Biochemist: The target is an Asp23/Gls24 family envelope stress response protein from Streptosporangiales: MSDLAHEIADAVRRCPDVADLSGGPFGTVATYLPGERVSGVALRDGEVEVSIVVQMGRPLPEIAEEVRTAIAPLVGDRPVNVYIGGIR

The starting antibody Fv is: VH: QVQLVQSGAEVKKPGASVKVSCKASGYTNTNYYIHWVRQAPGQGLEWMGYIHMGLGTTNYHQNFKDRVTMTRDTSISTAYMELSRLRSDDTAVYYCARPGQFDHENPSFNPWGQGTTVTVSS VL: DIVMSQSPSSLSASVGDRVTITCKSSQSLYFEDLELNDLAWYQQKPGKSPKLLIYWADNLDSGVPDRFSGSGSGTDFTLTISSLQPEDFATYYCQQFLRKFTFGQGTKLEIK

Predicted structure:
Amino acid sequence: MSDLAHEIADAVRRCPDVADLSGGPFGTVATYLPGERVSGVALRDGEVEVSIVVQMGRPLPEIAEEVRTAIAPLVGDRPVNVYIGGIR
Amino acid sequence: QVQLVQSGAEVKKPGASVKVSCKASGYTNTNYYIHWVRQAPGQGLEWMGYIHMGLGTTNYHQNFKDRVTMTRDTSISTAYMELSRLRSDDTAVYYCARPGQFDHENPSFNPWGQGTTVTVSS
Amino acid sequence: DIVMSQSPSSLSASVGDRVTITCKSSQSLYFEDLELNDLAWYQQKPGKSPKLLIYWADNLDSGVPDRFSGSGSGTDFTLTISSLQPEDFATYYCQQFLRKFTFGQGTKLEIK
């Protein structure tokens, strides 16, 4: 699996309420690959962090839970921390 | 401009079902939710649930979960709410709405339909 | 469900008065990521659909007069009308949108 960060980003972007991925308030939520940066996805030893901007049509915790559910098959047993840093 | 236009008033007997329609105009895609809220005479507002127009996914309030079905027809941009096993205390005005659309960058309308009066009496 | 309790249930006031309506939720409505509270206020006149006034506790919706203001955080919220006008006599509802949706029971504002 040479590109898990892109697979996660793609799955997140398919969620209906996600408007974009972002690096968070300090730009630190990212995965660095040779020659590129996947913004909004951080693959850490004990967790996966996802940072998003959303469109609001339902409660924010429901949007976050849908994102966690969408990427759960990709991350295994690692907890997923979803940060909602903006509303578009 | 987005508008929500609902079907007309209904009179039903206890035990029947009612299906209220809500036609949405002004949208260019199906990536939005329609919520249903009712108000009994002289009473407050009661959220019933929502449906996603594109996906058809729903979320119902526990009080209605056993009796409500929300559907949509994307070809005519119309959402439906069906309430079964009607009781006299289901007499209310039923609204479709988008009460959860709060968009700072594109101040979006928060439209409510005009309401559909459903009267349940023997 | 998150229970929303409004106070008072009704009040009478005169044009020009300052009016305060409170709303208390059974759970905190604070969403830490955005530092916002998932609380809205609506105005409803007889025979009409509700109209959004305020979202995220203190943001006025477009076209709402600035005599309306919202405040509060966590579990305690307030709607204030600084100088009551004839068109402000209505029923007011708070609404939480953190976990599904729940409305307060309403506050009826009547002309004295």

How does it sit?

Structural biologist: With each chain numbered sequentially, heavy-chain Tyr33 and Tyr50 pack against target Arg58 and hydrogen-bond to it. The light chain covers a hydrophobic patch including target Met56, Leu60, Ile84 and Ile87. All structures and effects on binding are computed, not measured, and reflect how a structure prediction model rates the interface.

Biochemist: What does tyrosine in place of heavy-chain Pro107 do?

Structural biologist: It scores about level with the start, which remains the running best. Neither residue holds a steady target contact, although heavy-chain Gln101 and His104 now reach target Gly57 and Arg88, respectively.

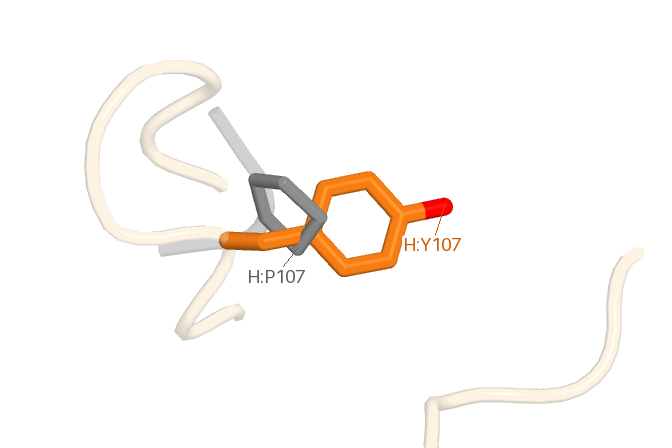
Tyrosine in place of heavy-chain Pro107, old side chain gray and new orange, with no target residue (otherwise blue) close enough to draw. Throughout, dashed lines are the polar contacts of just the one model drawn; a bond that most other predictions lack is treated as absent in the text.

Biochemist: And that tyrosine with phenylalanine in place of heavy-chain Pro99?

Structural biologist: The pair is predicted to boost binding and becomes the running best. Neither proline steadily touched the target. Now the phenylalanine lies against target Met56, Gly57 and Arg58, and the tyrosine against Met56 and Ile87. Since tyrosine alone made little difference, phenylalanine seems necessary, perhaps helping both rings bury the methionine.

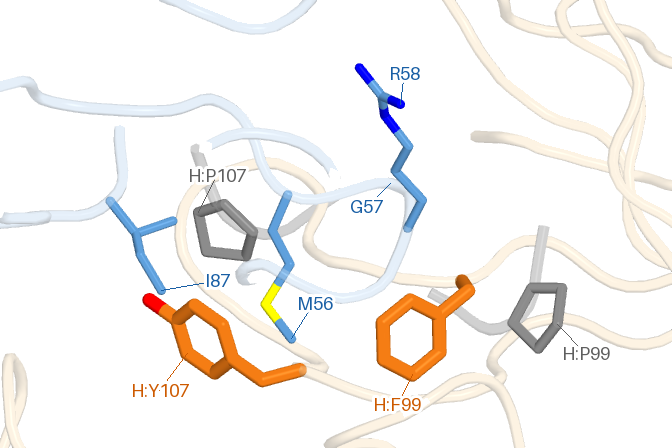
Phenylalanine and tyrosine in place of heavy-chain Pro99 and Pro107, with target Met56, Gly57, Arg58 and Ile87.

Biochemist: Arginine in place of heavy-chain Tyr50, with threonine in place of light-chain Phe31?

Structural biologist: This candidate scores far below the running best and cannot be placed reliably. The tyrosine contacted target Arg58 and Glu62, and the phenylalanine covered Leu60, Pro61 and Ile84. Losing either ring could be responsible.

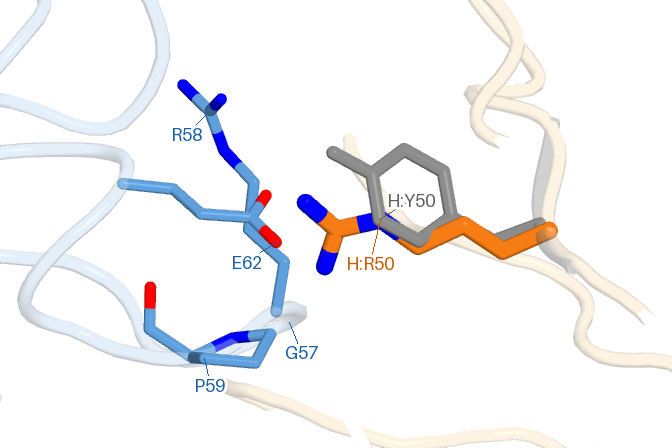
Arginine in place of heavy-chain Tyr50, overlaid on the earlier pose, with target Arg58 and Glu62.

Biochemist: What about glutamates in place of heavy-chain His104 and Asn106?

Structural biologist: They are predicted to weaken binding greatly. The histidine only grazed target Arg88, and neither the asparagine nor the glutamates make steady contact, so the contacts don't explain the loss.

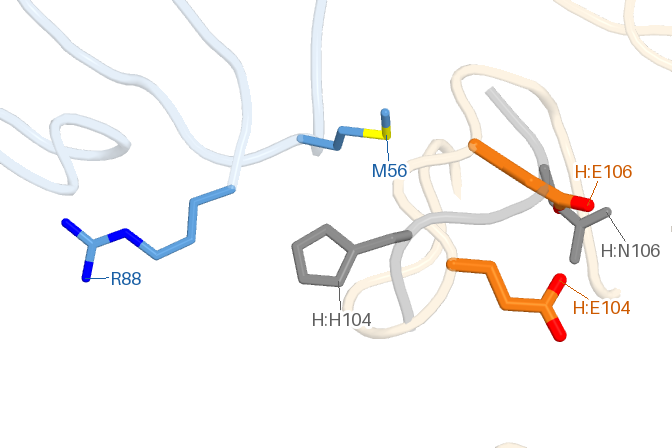
Glutamates in place of heavy-chain His104 and Asn106, with target Met56 and Arg88.

Biochemist: Tryptophan in place of heavy-chain Phe99, plus arginine in place of light-chain Lys100?

Structural biologist: The modelled interface deteriorates sharply, leaving no dependable pose. Tryptophan may be too bulky for phenylalanine's spot against target Met56, Gly57 and Arg58. The lysine only brushed target Pro59 and Glu62, but its replacement could also contribute.

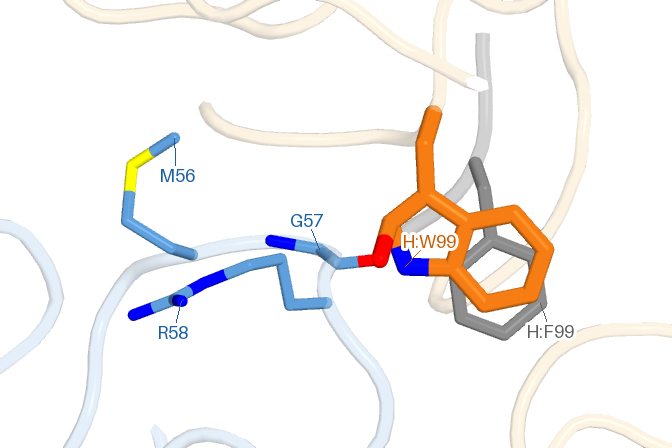
Tryptophan in place of heavy-chain Phe99, with target Met56, Gly57 and Arg58.

Biochemist: How does arginine in place of heavy-chain Leu55 fare?

Structural biologist: It is predicted to bind worse. Arginine keeps leucine's contact with target Pro16 and adds a salt bridge to Asp17, but brings positive charge close to target Arg58. Repulsion, along with contacts lost elsewhere, may outweigh the bridge.

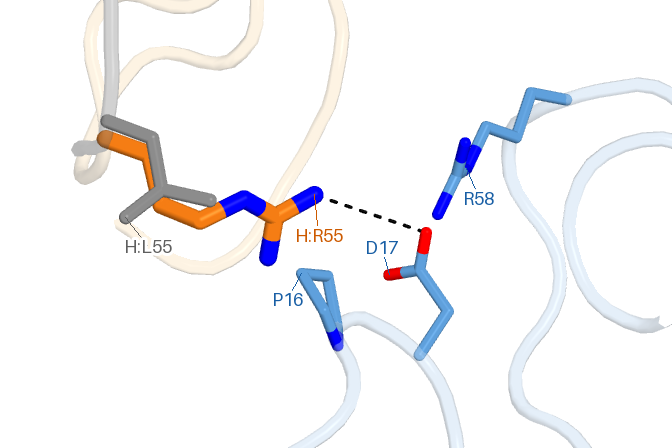
Arginine in place of heavy-chain Leu55, with target Pro16, Asp17 and Arg58.

Biochemist: Tryptophan in place of that same leucine, with glutamate in place of light-chain Asp33?

Structural biologist: This scores far below the running best, and its placement is uncertain. The aspartate hydrogen-bonded to the target strand at Tyr83 and Ile84. Glutamate's extra length might spoil that geometry, or tryptophan might crowd target Pro16.

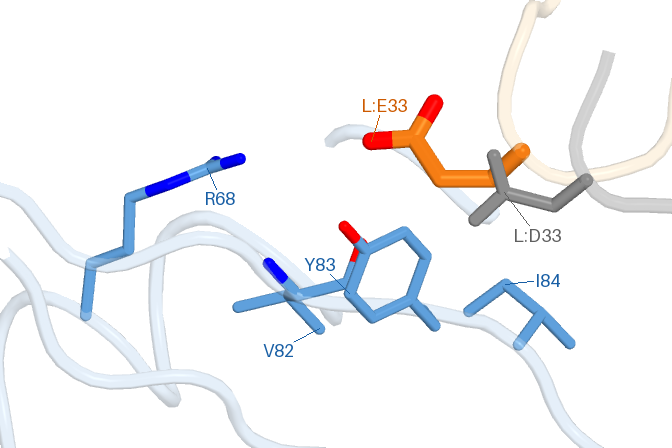
Glutamate in place of light-chain Asp33, with target Arg68, Val82, Tyr83 and Ile84.

Biochemist: And leucine in place of heavy-chain Phe99?

Structural biologist: It is predicted to diminish binding substantially. Leucine still meets target Gly57 and Arg58 but misses Met56. The pose shifts, and light-chain Phe97 loses that methionine too, suggesting that the heavy-chain ring helps seat both chains.

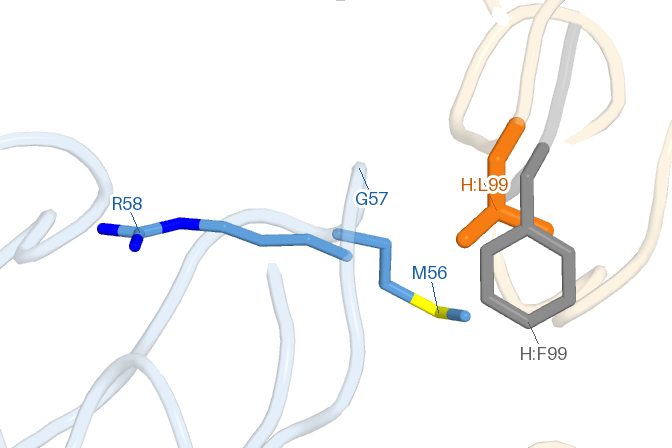
Leucine in place of heavy-chain Phe99, with target Met56, Gly57 and Arg58.

Biochemist: What happens with threonine in place of heavy-chain Tyr50?

Structural biologist: The candidate is predicted to bind much worse, with no trustworthy pose. Threonine keeps a hydroxyl but is probably too short to reproduce tyrosine's hydrogen bond to target Glu62 or its packing against Arg58.

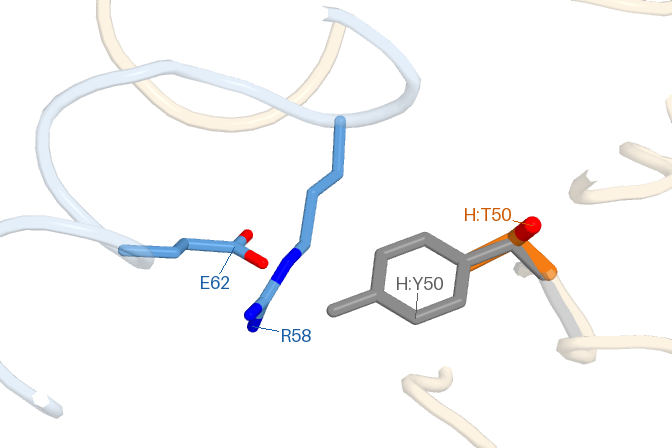
Threonine in place of heavy-chain Tyr50, overlaid on the earlier pose, with target Arg58 and Glu62.

Biochemist: Tryptophan in place of light-chain Leu34?

Structural biologist: The modelled interface deteriorates severely, and the arrangement becomes uncertain. Leucine rested against target Ile87, and there may be no room for a double ring beside that loop.

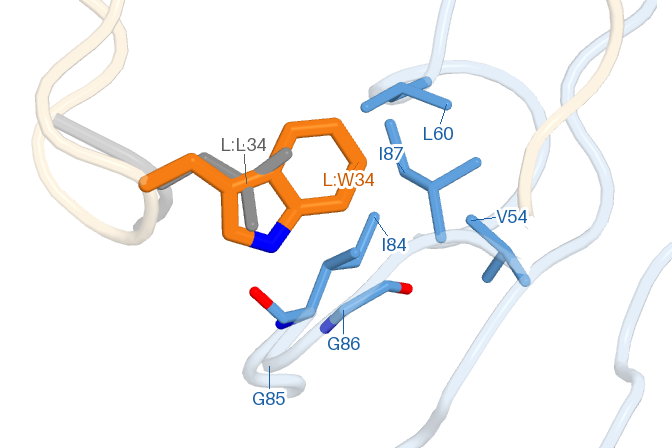
Tryptophan in place of light-chain Leu34, overlaid on the earlier pose, with target Ile84, Gly85, Gly86 and Ile87.

Biochemist: Proline in place of heavy-chain Met53, with alanine in place of heavy-chain Phe99?

Structural biologist: The pair scores far below the running best and yields no reliable complex. Alanine removes the ring that covered target Met56. The heavy-chain methionine had no steady contact, but proline could distort its loop, so either edit may matter.

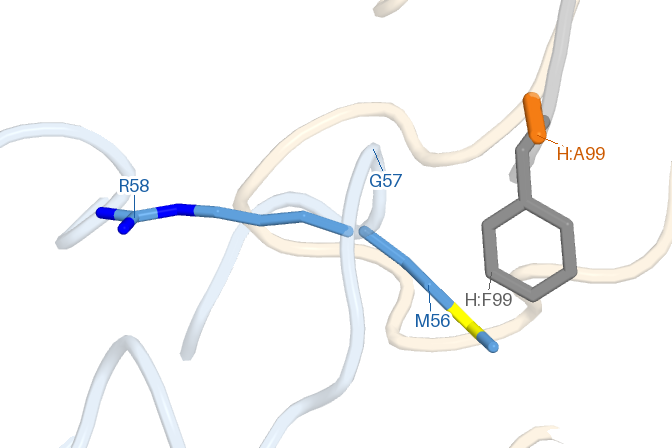
Alanine in place of heavy-chain Phe99, overlaid on the earlier pose, with target Met56, Gly57 and Arg58.

Biochemist: What about glycines in place of heavy-chain Ser108 and light-chain Lys100?

Structural biologist: They are predicted to strengthen binding, and both carry forward. The heavy-chain position has no steady contact before or after, while the light-chain one still just skims target Pro59 and Glu62. Elsewhere, heavy-chain Asn31 regains a hydrogen bond to the target's Pro16 backbone, and heavy-chain Tyr50 one to target Arg58, though other contacts lapse. Glycine may let the loops settle differently, but neither edit can be credited alone.

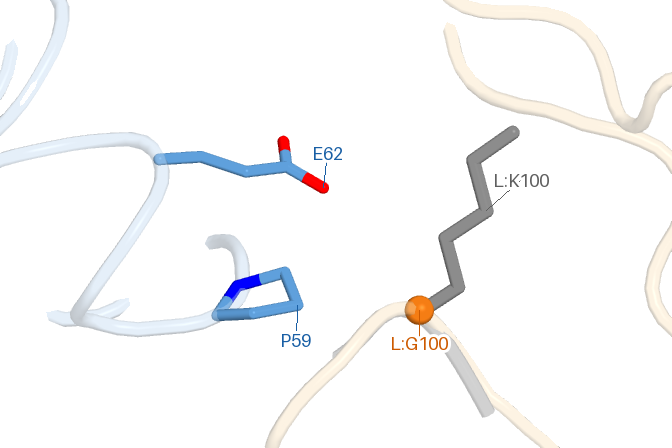
Glycine in place of light-chain Lys100, with target Pro59 and Glu62.

Biochemist: On that background, arginine in place of heavy-chain Tyr50 by itself?

Structural biologist: It is predicted to bind far worse, with no convincing placement. Tyrosine hydrogen-bonded to both target Arg58 and Glu62. Arginine might pair with the glutamate, but it gives up the ring and probably repels the target's arginine.

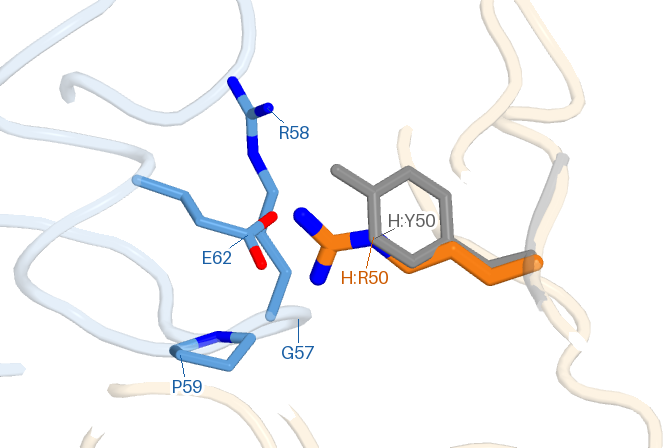
Arginine in place of heavy-chain Tyr50, overlaid on the earlier pose, with target Arg58 and Glu62.

Biochemist: And methionine in place of light-chain Asp38?

Structural biologist: The modelled interface improves, making this the running best. Aspartate had no steady contact, whereas methionine reaches target Leu60. A flexible, nonpolar side chain plausibly suits this hydrophobic patch better than a charge, even though light-chain Phe31 and Leu98 lose touch with target Pro61.

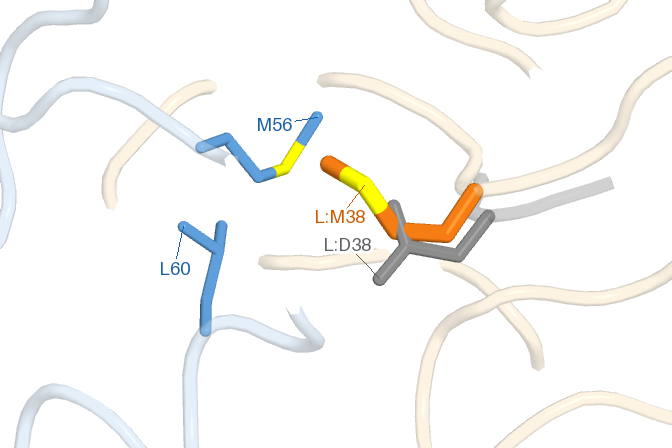
Methionine in place of light-chain Asp38, with target Met56 and Leu60.

Biochemist: Glutamine in place of heavy-chain Phe99, with phenylalanine in place of light-chain Trp56?

Structural biologist: Together they are predicted to weaken binding greatly. The smaller light-chain ring still meets target Ile87, but glutamine keeps only target Gly57, losing Met56. Hydrogen bonds to target Pro16, Gly57 and Arg58 also go, while other contacts appear. Losing the methionine echoes the leucine result, though these edits aren't separated.

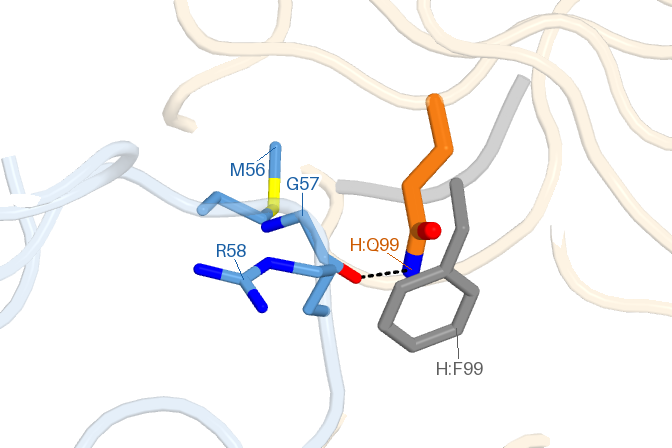
Glutamine in place of heavy-chain Phe99, with target Met56, Gly57 and Arg58.

Biochemist: Arginine in place of heavy-chain Tyr50, with isoleucine in place of light-chain Leu34?

Structural biologist: This candidate scores far below the running best, its pose unresolved. Tyrosine bridged target Arg58 and Glu62, and leucine lay along target Gly85 to Ile87. Arginine alone already brought a large drop, so isoleucine's effect is unknown.

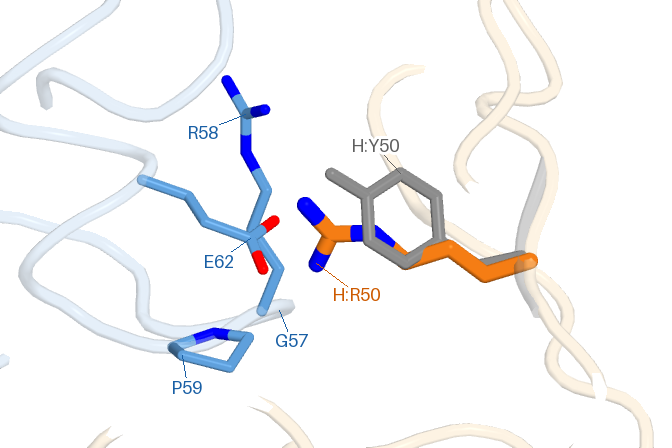
Arginine in place of heavy-chain Tyr50, overlaid on the earlier pose, with target Arg58 and Glu62.

Biochemist: Which design is best overall?

Structural biologist: The one carrying heavy-chain Phe99, Tyr107 and Gly108 with light-chain Met38 and Gly100. It scores far above the start, with a confidently predicted interface: VH: QVQLVQSGAEVKKPGASVKVSCKASGYTNTNYYIHWVRQAPGQGLEWMGYIHMGLGTTNYHQNFKDRVTMTRDTSISTAYMELSRLRSDDTAVYYCARFGQFDHENYGFNPWGQGTTVTVSS VL: DIVMSQSPSSLSASVGDRVTITCKSSQSLYFEDLELNMLAWYQQKPGKSPKLLIYWADNLDSGVPDRFSGSGSGTDFTLTISSLQPEDFATYYCQQFLRGFTFGQGTKLEIK

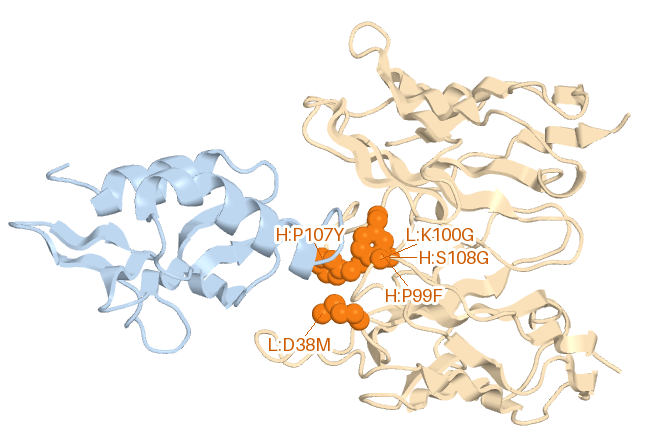
The final complex, target pale blue and binder pale orange, with side chains that differ from the start as orange spheres.

Biochemist: So what does this target want?

Structural biologist: The predictions favor well-fitted hydrophobic cover: heavy-chain Phe99 and Tyr107 over target Met56, light-chain Met38 against target Leu60, and light-chain Leu34 beside target Ile87. They favor heavy-chain Tyr50 bridging target Arg58 and Glu62, retain light-chain Asp33 at the target's Ile84 backbone, and prefer the two glycines as a pair.

They disfavor replacing heavy-chain Tyr50 with something short or positive, trading heavy-chain Phe99's ring for leucine, adding bulk at light-chain Leu34, putting glutamates at both heavy-chain 104 and 106, and bringing positive charge near target Arg58, even when it offers a salt bridge.